Student: The target is a bacterial HTH luxR-type domain-containing protein, with this sequence: MKVTTVCVLTRDEILRDLIKTVLGQYKSIRIVDRLDPGPIDVVISEDPLFSPTEVEVLRQLVRLGCVERVADTLCRSPRTIHRVLANIREKLGVANTLQAVLWAIRMGVVRV

The starting design is a 75-residue minibinder: QDIYEKFDGNIKPYGDNPNLYALLLAKGKTIEVPISPEMTEEEIKKILEPLIEVKEQFDKIQEEIEKEKKKKKKQ

The two are predicted to dock like this:
């Protein structure tokens, strides 16, 4: 039986408990509270997971392959791009930028 | 009835992902539900159908909270 992993990031305690109670009735659903335990199929949140800037940095990194070219294309410093990528890695709980990119591709944030 | 109709066409870009759903709750609260493009329509329905029940129960709870606030203000 395939199990769908659902990450619940809502801040409202009533909403969060209700989601866990209702979805937790199904053996096909596994609920996690963080993104970093591994592959995630569904995210439930009150806010967009990534800002438009974060999405665009990820998209350009996939296209261009290096931070220097991403920085040039987006008219930002390489330091700013590295900071955006560091925030993405921390949000996802991954060790490096390649893992962040693979996560983004799997969840359809960027297309190859 | 098709469950996707209850989401009022709230499939929004999430990067390149066509499977972003949004569900409107009481008090102007919205949840966003990005779903991996690798999931099938049947797997997606198994997530979205329970979320409709969550919305219904959440909205009822918010109504009861507002009723209790009104009763306390009159006391």
């Amino acid at each position: 039986m395939k199990v769908t992993t659902v990450c619940v990031l809502t801040r409202d305690e009533i909403l969060r408990d209700l989601i866990k109670t209702v979805l937790g009735q199904y053996k096909s659903i596994r609920i996690v509270d963080r993104l970093d335990p591994g592959p995630i199929d569904v995210v439930i949140s009150e806010d967009p997971l990534f800002s438009p800037t974060e999405v665009e940095v990820l998209r350009q990194l996939v296209r261009l392959g290096c931070v220097e070219r991403v920085a040039d294309t987006l008219c930002r410093s390489p330091r700013t791009i590295h900071r955006v990528l560091a925030n993405i890695r921390e949000k996802l709980g991954v060790a490096n930028t390649l893992q962040a990119v693979l996560w983004a591709i799997r969840m359809g944030v960027v297309r190859v | 009835q098709d469950i996707y109709e209850k989401f009022d066409g709230n499939i929004k870009p999430y990067g390149d992902n066509p499977n972003l759903y949004a569900l409107l709750l009481a008090k102007g609260k919205t949840i966003e539900v990005p779903i991996s493009p690798e999931m099938t329509e049947e797997e997606i329905k198994k997530i979205l159908e329970p979320l409709i029940e969550v919305k219904e129960q959440f909205d009822k709870i918010q109504e009861e909270i507002e009723k209790e606030k009104k009763k306390k203000k009159k006391q």

How does it sit on the target?

Tutor: The binder's second strand and the loop after it run along target residues Asp41 to Ser45, making backbone hydrogen bonds. Its second helix covers a hydrophobic patch that includes the target's Ile14, Leu15, Leu18, Val22 and Leu23, and an earlier loop reaches the target's C-terminal end. Nothing here is measured in a lab: structures and outcomes alike are computed predictions.

Student: Is a mutant with Asp16 to Val and Pro37 to Asp predicted to bind more weakly?

Tutor: Asp16 forms a salt bridge with the target's Arg59 and hydrogen-bonds to its Val109 and Arg111, while Pro37 rests on target Met107 and Gly108. Yes, it is predicted to be weaker. Val16 only packs against Arg111, and binder Asn17 loses its hydrogen bonds too. Asp37 gains a backbone bond to target Arg106, which apparently cannot make up for those losses.

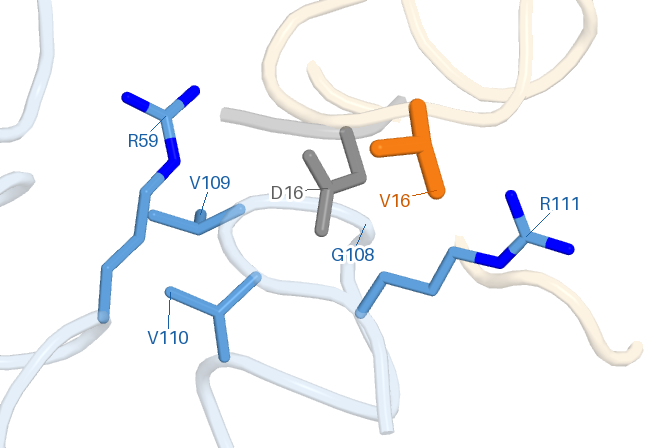
Asp16 to Val near target Arg59, Val109 and Arg111, with the old side chain gray, the new one orange and target residues blue. Each close-up shows one of several predicted models, with close polar atoms joined by dashes; the text follows the consensus of the predictions, so the two can differ.

Student: Is Asp16 to Glu with Pro50 to Ala an upgrade over the parent sequence, our best so far?

Tutor: Asp16 makes those same polar contacts, and Pro50 lies against the target's Leu23 and Tyr26. No, it is a large predicted downgrade. The binder sits differently, and neither new residue keeps a steady contact. Alanine may cover too little of the patch, but either replacement could be responsible.

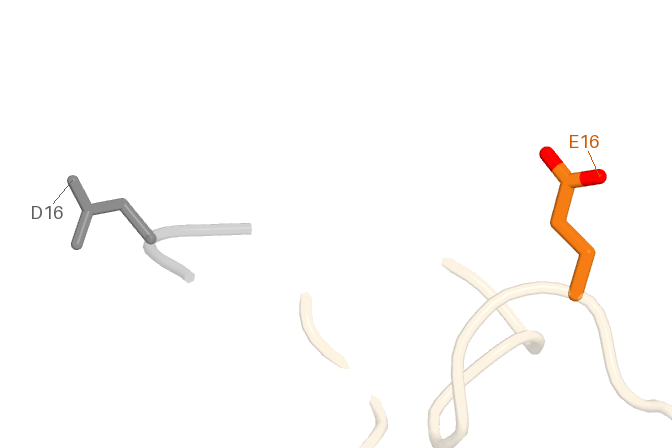
Asp16 to Glu with the binders superimposed and no target residue close enough to draw.

Student: Would Asn17 to Asp with Glu38 to Gln be expected to bind more weakly or more strongly?

Tutor: Asn17 hydrogen-bonds to the backbone of target Met107 and Gly108, and Glu38 grazes target Arg106. Probably neither; the predictions are roughly equal. Gln38 still grazes Arg106, Asp17 only brushes Gly108, and binder Asp16 loses its salt bridge. This loop's polar contacts therefore look less important than they first seemed.

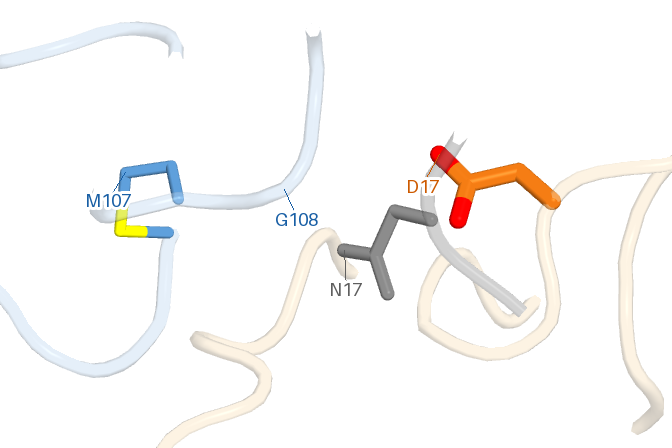
Asn17 to Asp beside target Met107 and Gly108.

Student: Hypothetically, would Pro37 to Leu with Pro50 to Leu make predicted binding worse or better?

Tutor: Pro37 touches the target's Met107 and Gly108, and Pro50 its Leu23 and Tyr26. Better, by prediction, so this becomes the parent sequence. Leu37 makes a backbone hydrogen bond to target Arg106, and Leu50 extends its packing to target Val22. Leucine offers a backbone NH that proline lacks, as well as more hydrophobic surface, so either replacement might help.

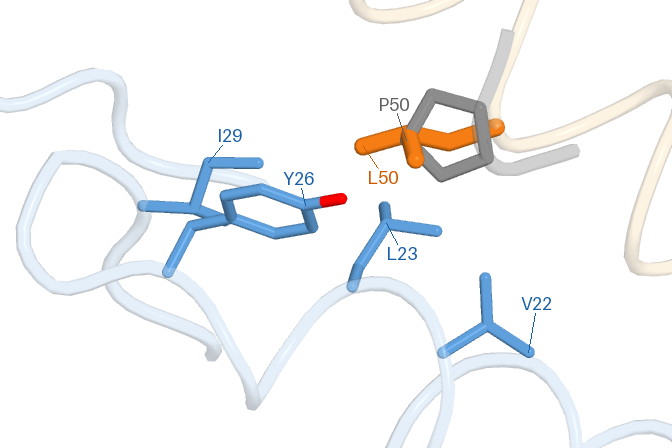
Pro50 to Leu among target Val22, Leu23, Tyr26 and Ile29.

Student: What is the impact of Met39 to Glu with Ile61 to Leu?

Tutor: Met39 packs against the target's Thr4, Asp41 and Val42, and Ile61 against its Ile14 and Leu18. Predicted binding strength falls sharply. The mutant has no reliable placement, so its contacts cannot be read. A glutamate near Asp41 could be repelled, or leucine's different branching could fit poorly.

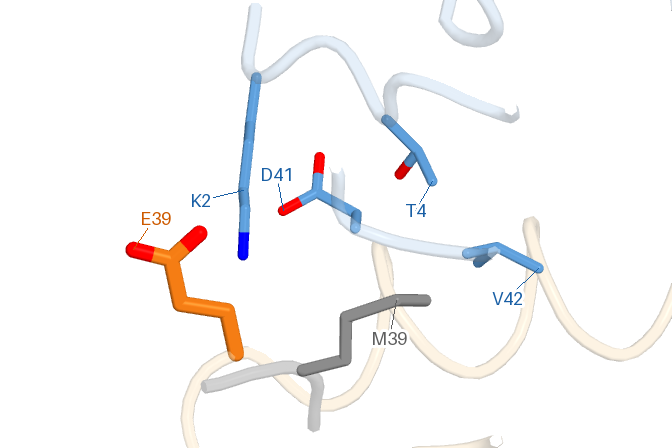
Met39 to Glu, overlaid on the parent's pose, near target Lys2, Thr4, Asp41 and Val42.

Student: What happens if we go with Asn17 to Gly and Glu32 to Phe?

Tutor: Asn17 now hydrogen-bonds to target Gly108, while Glu32 pairs its backbone with target Ser45 and touches Pro48. Predicted binding improves, and both replacements join the parent sequence. Phe32 keeps the pairing and spreads over the target's Glu46, Asp47 and Pro48. Gly17 makes little contact, but binder Leu20 now reaches target Val109. Exchanging a negative charge for a ring beside two acidic residues plausibly helps, though the glycine may contribute.

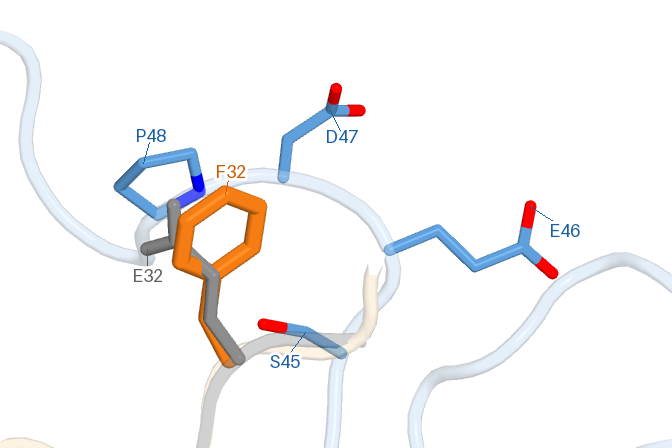
Glu32 to Phe against target Ser45, Glu46, Asp47 and Pro48.

Student: Are Gly15 to Glu and Gln57 to Lys predicted to make a weaker binder?

Tutor: Gly15 has no lasting contact, and Gln57 leans on target Leu18. Not weaker, just equivalent in the prediction, so the parent sequence stays. Lys57 still leans on Leu18, and Glu15 adds a salt bridge to target Arg59. Exposed charge pairs often gain little because water competes for them.

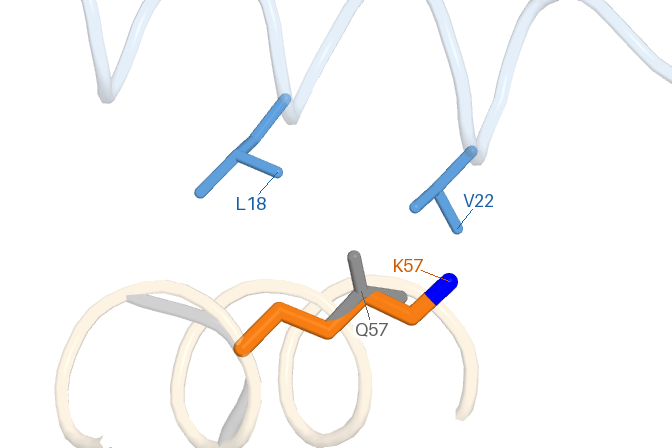
Gln57 to Lys near target Leu18 and Val22.

Student: Is Leu50 to Pro with Phe58 to Tyr an upgrade?

Tutor: Leu50 covers the target's Val22, Leu23 and Tyr26, and Phe58 its Asp12, Ile14, Leu15 and Leu18. No, it is a predicted sideways move. Pro50 gives up Val22, while Tyr58 keeps the ring's contacts and hydrogen-bonds to Asp12. Either the effects cancel or leucine at 50 matters little by itself.

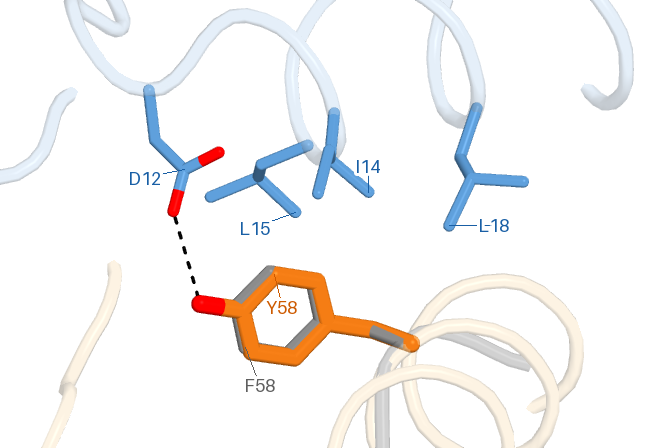
Phe58 to Tyr among target Asp12, Ile14, Leu15 and Leu18.

Student: Would Leu37 to Ala with Glu43 to Arg be modelled as weaker or stronger?

Tutor: Leu37 bonds to the backbone of target Arg106 and touches Gly108, and Glu43 forms a salt bridge with target Lys2. The mutant is predicted to be roughly equal to the parent. Ala37 keeps the backbone bond, suggesting that a large side chain is optional there. Arg43 puts a like charge near Lys2 but hydrogen-bonds to target Thr4, which may compensate.

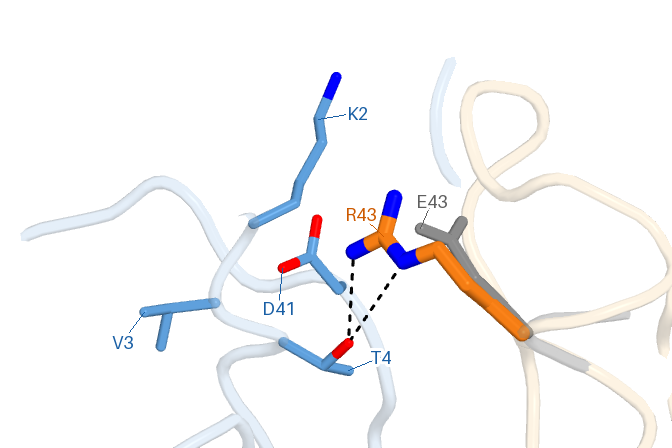
Glu43 to Arg near target Lys2, Thr4 and Asp41.

Student: Would Asp16 to Glu with Val33 to Leu make things worse or better?

Tutor: In this parent, Asp16 hydrogen-bonds through its backbone to target Arg111, and Val33 packs against target Ile44. Neither better nor worse, by prediction. Glu16 forms a salt bridge with target Arg59, and Leu33 retains Ile44. Tolerating Glu16 here casts suspicion on Ala50 in the earlier pairing, although the parent has since changed.

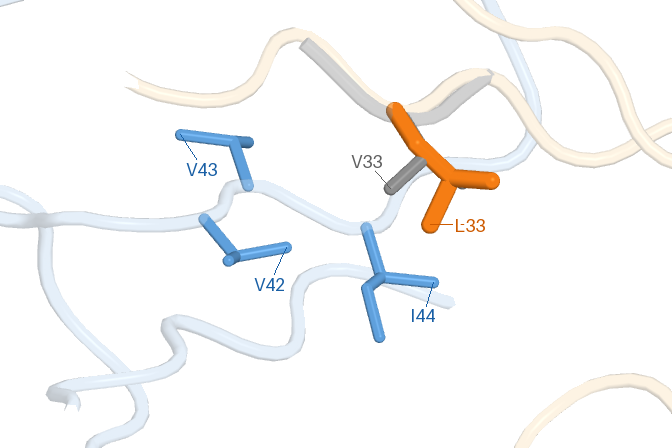
Val33 to Leu beside target Val42, Val43 and Ile44.

Student: How do Leu37 to Gly and Val54 to Glu affect computed binding strength?

Tutor: Leu37 meets the target's Arg106 and Gly108, and Val54 nestles among its Leu18, Ile19 and Val22. Predicted strength drops steeply. The binder shifts, Glu54 finds no steady partner, and Gly37 loses the backbone bond. A charge in that hydrophobic patch is the likelier cause, though glycine may also loosen the loop.

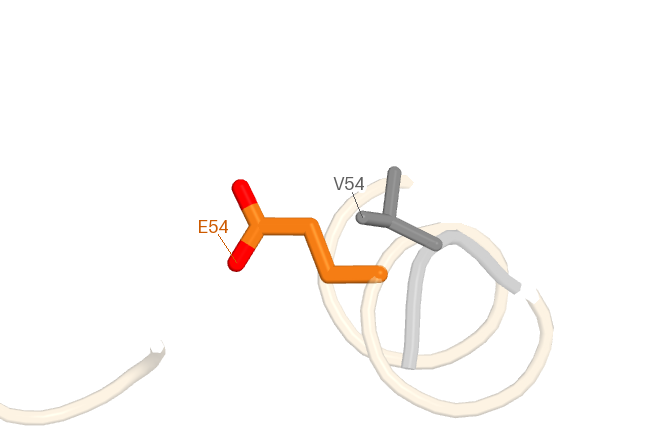
Val54 to Glu with the binders superimposed and no target residue close enough to draw.

Student: What happens with Met39 to Asn and Glu53 to Leu?

Tutor: Met39 lies on the target's Thr4, Asp41 and Val42, and Glu53 on its Val22. Nothing really; predicted binding is roughly unchanged. Asn39 and Leu53 make only glancing contacts, so methionine's packing seems dispensable. The earlier Glu39 mutant may instead have suffered from its charge or from Leu61.

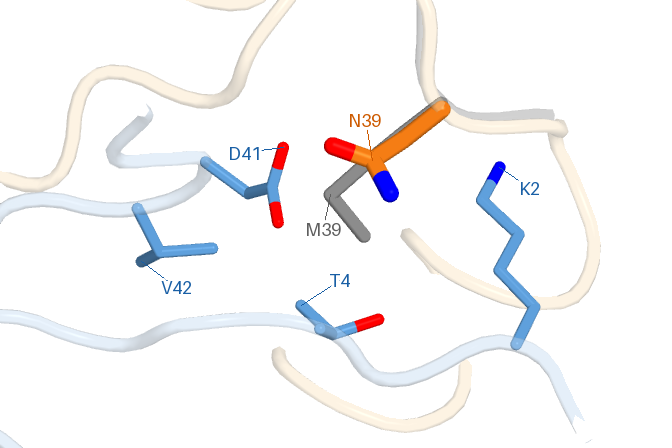
Met39 to Asn near target Lys2, Thr4, Asp41 and Val42.

Student: Are Phe32 to Leu and Glu38 to Met expected to weaken the binder?

Tutor: Phe32 covers target Glu46 to Pro48. Glu38 now has a salt bridge with target Arg106 but also lies near the negative Asp41. Not weaker, just equivalent as modelled. Leu32 keeps the backbone pairing and touches Asp47 and Pro48, so a ring seems unnecessary. Met38 still packs against Arg106, shedding an attraction and a repulsion together.

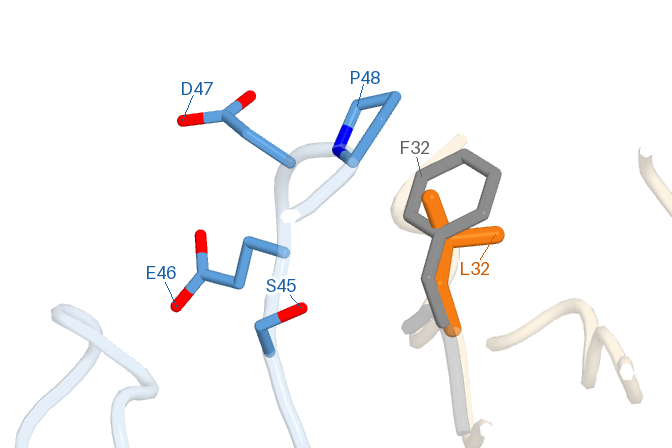
Phe32 to Leu against target Ser45, Glu46, Asp47 and Pro48.

Student: Is Leu20 to Met with Ile35 to Val an upgrade?

Tutor: Leu20 touches target Val109, and Ile35 target Val42. No, the prediction is a sideways move. Met20 only skims Gly108 and Val109, while Val35 still packs against Val42. Both replacements conserve hydrophobic character, which probably suffices here.

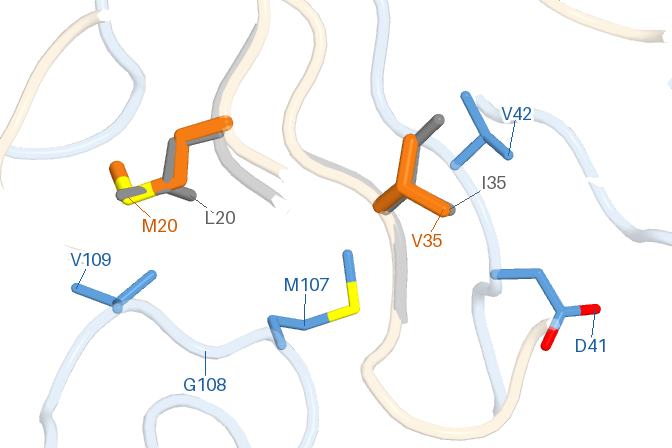
Ile35 to Val and Leu20 to Met near target Asp41, Val42, Gly108 and Val109.

Student: Would Lys29 to Asn with Ile61 to Tyr be predicted to bind more weakly or more strongly?

Tutor: Lys29 forms salt bridges with the target's Asp12 and Glu46, and Ile61 rests on its Ile14 and Leu18. Probably neither; the two designs are predicted to be about equal. Asn29 loses both bridges, and Tyr61 keeps only Ile14. The bridges appear expendable, and position 61 evidently has room for a ring.

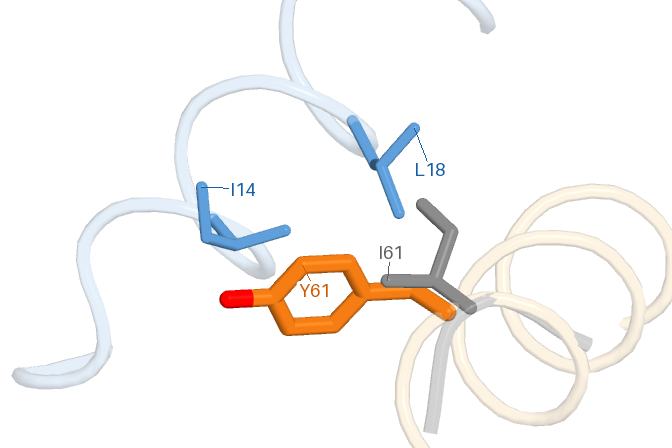
Ile61 to Tyr beside target Ile14 and Leu18.

Student: Would Phe32 to Tyr with Phe58 to Tyr be worse or better?

Tutor: Phe32 lies over target Glu46 to Pro48, and Phe58 over target Asp12, Ile14, Leu15 and Leu18. Neither, according to the prediction. Both tyrosines preserve those contacts, and Tyr58 again hydrogen-bonds to Asp12. That bond may only repay the cost of drawing polar groups out of water.

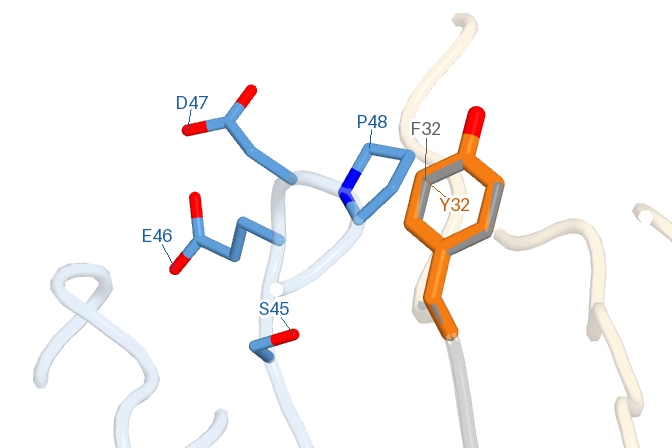
Phe32 to Tyr against target Ser45, Glu46, Asp47 and Pro48.

Student: What is the impact of Val33 to Tyr with Ile61 to Leu?

Tutor: Val33 packs against the target's Ile44, and Ile61 against its Ile14 and Leu18. Predicted binding strength decreases greatly. Tyr33 leaves Ile44 for target Val43, Leu49 and Trp103, Leu61 keeps only Leu18, and binder Lys29 loses its salt bridges. The bulky ring may disturb how the strand sits. However, both mutants carrying Leu61 fare much worse, so it is also a suspect, even though tyrosine is tolerated there.

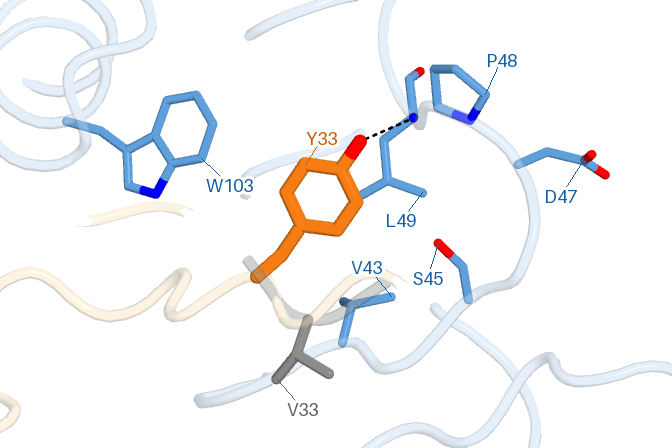
Val33 to Tyr, with the binders superimposed, near target Val43, Pro48, Leu49 and Trp103.

Student: What happens if we go with Ser36 to Asn and Ile65 to Tyr?

Tutor: Ser36 pairs its backbone with target Asp41, and Ile65 just brushes target Ile14. Predicted binding is roughly unchanged. Asn36 keeps the pairing, adds a hydrogen bond to Asp41 and touches target Arg106, while binder Glu38 loses its salt bridge, perhaps an even trade. Tyr65 makes no lasting contact.

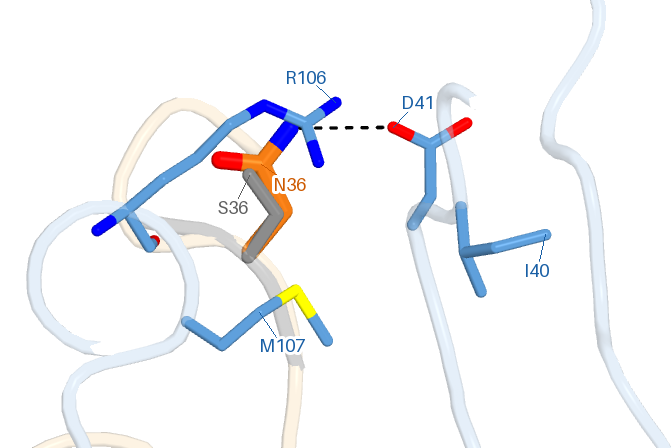
Ser36 to Asn near target Ile40, Asp41, Arg106 and Met107.

Student: Are Val33 to Pro and Pro34 to Tyr expected to make a weaker binder?

Tutor: Val33 touches target Ile44, and Pro34 packs against target Val43 and bonds to its backbone. Yes, it is predicted to be weaker. Tyr34 keeps that bond and reaches the target's Leu49 and Val109, but Pro33 scarcely meets Ile44. Proline may distort the strand and lose packing that valine and leucine both supply, though the tyrosine could share the blame.

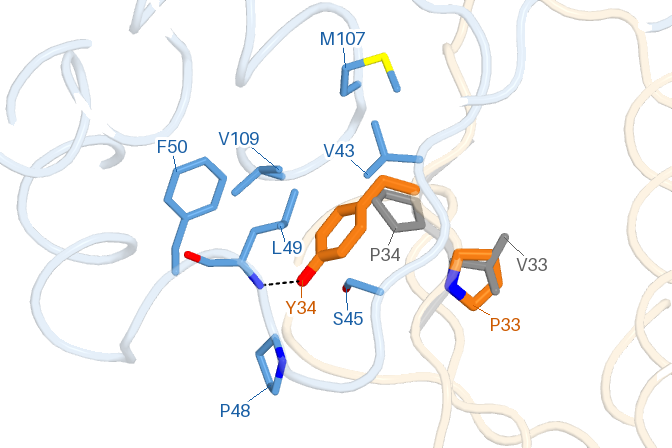
Pro34 to Tyr and Val33 to Pro near target Val43, Pro48, Leu49 and Val109.

Student: Which design is best overall?

Tutor: The parent sequence carrying Asn17 to Gly, Glu32 to Phe, Pro37 to Leu and Pro50 to Leu. It is predicted to bind better than the start, with a confidently modelled interface: QDIYEKFDGNIKPYGDGPNLYALLLAKGKTIFVPISLEMTEEEIKKILELLIEVKEQFDKIQEEIEKEKKKKKKQ

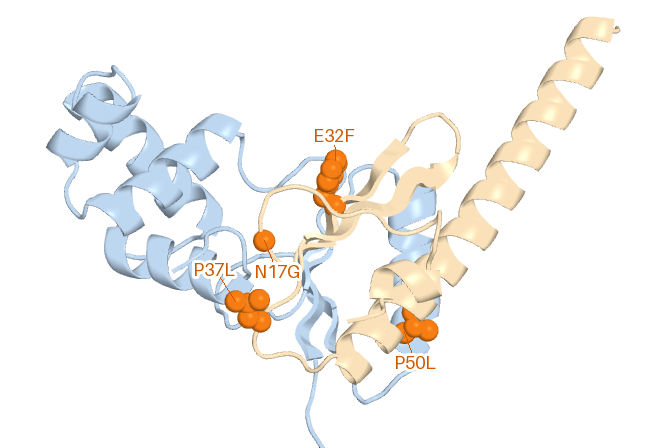
The whole final complex, with the target pale blue, the binder pale orange and side chains that differ from the start as orange spheres.

Student: So what does this target want from a binder?

Tutor: The predictions favor a strand whose residues 32, 34 and 36 pair with the backbone of target Ser45, Val43 and Asp41. They favor Phe, Tyr or Leu at binder position 32, a modest aliphatic side chain at 33 against target Ile44, and Leu or Ala at 37 bonding to the backbone of target Arg106.

On the binder's helix, they favor hydrophobic cover for the target's Ile14 to Tyr26 patch: Leu or Pro at 50, Val at 54, Phe or Tyr at 58, and Ile or Tyr at 61. Salt bridges around the rim can come and go with little predicted effect.

The replacements to be most wary of are Glu at binder positions 39 or 54, Tyr or Pro at 33, Ala at 50 and Leu at 61. Val at 16, Tyr at 34 and Asp or Gly at 37 also appear in mutants predicted to be weaker. Each comes paired with another replacement, so its individual cost remains an inference.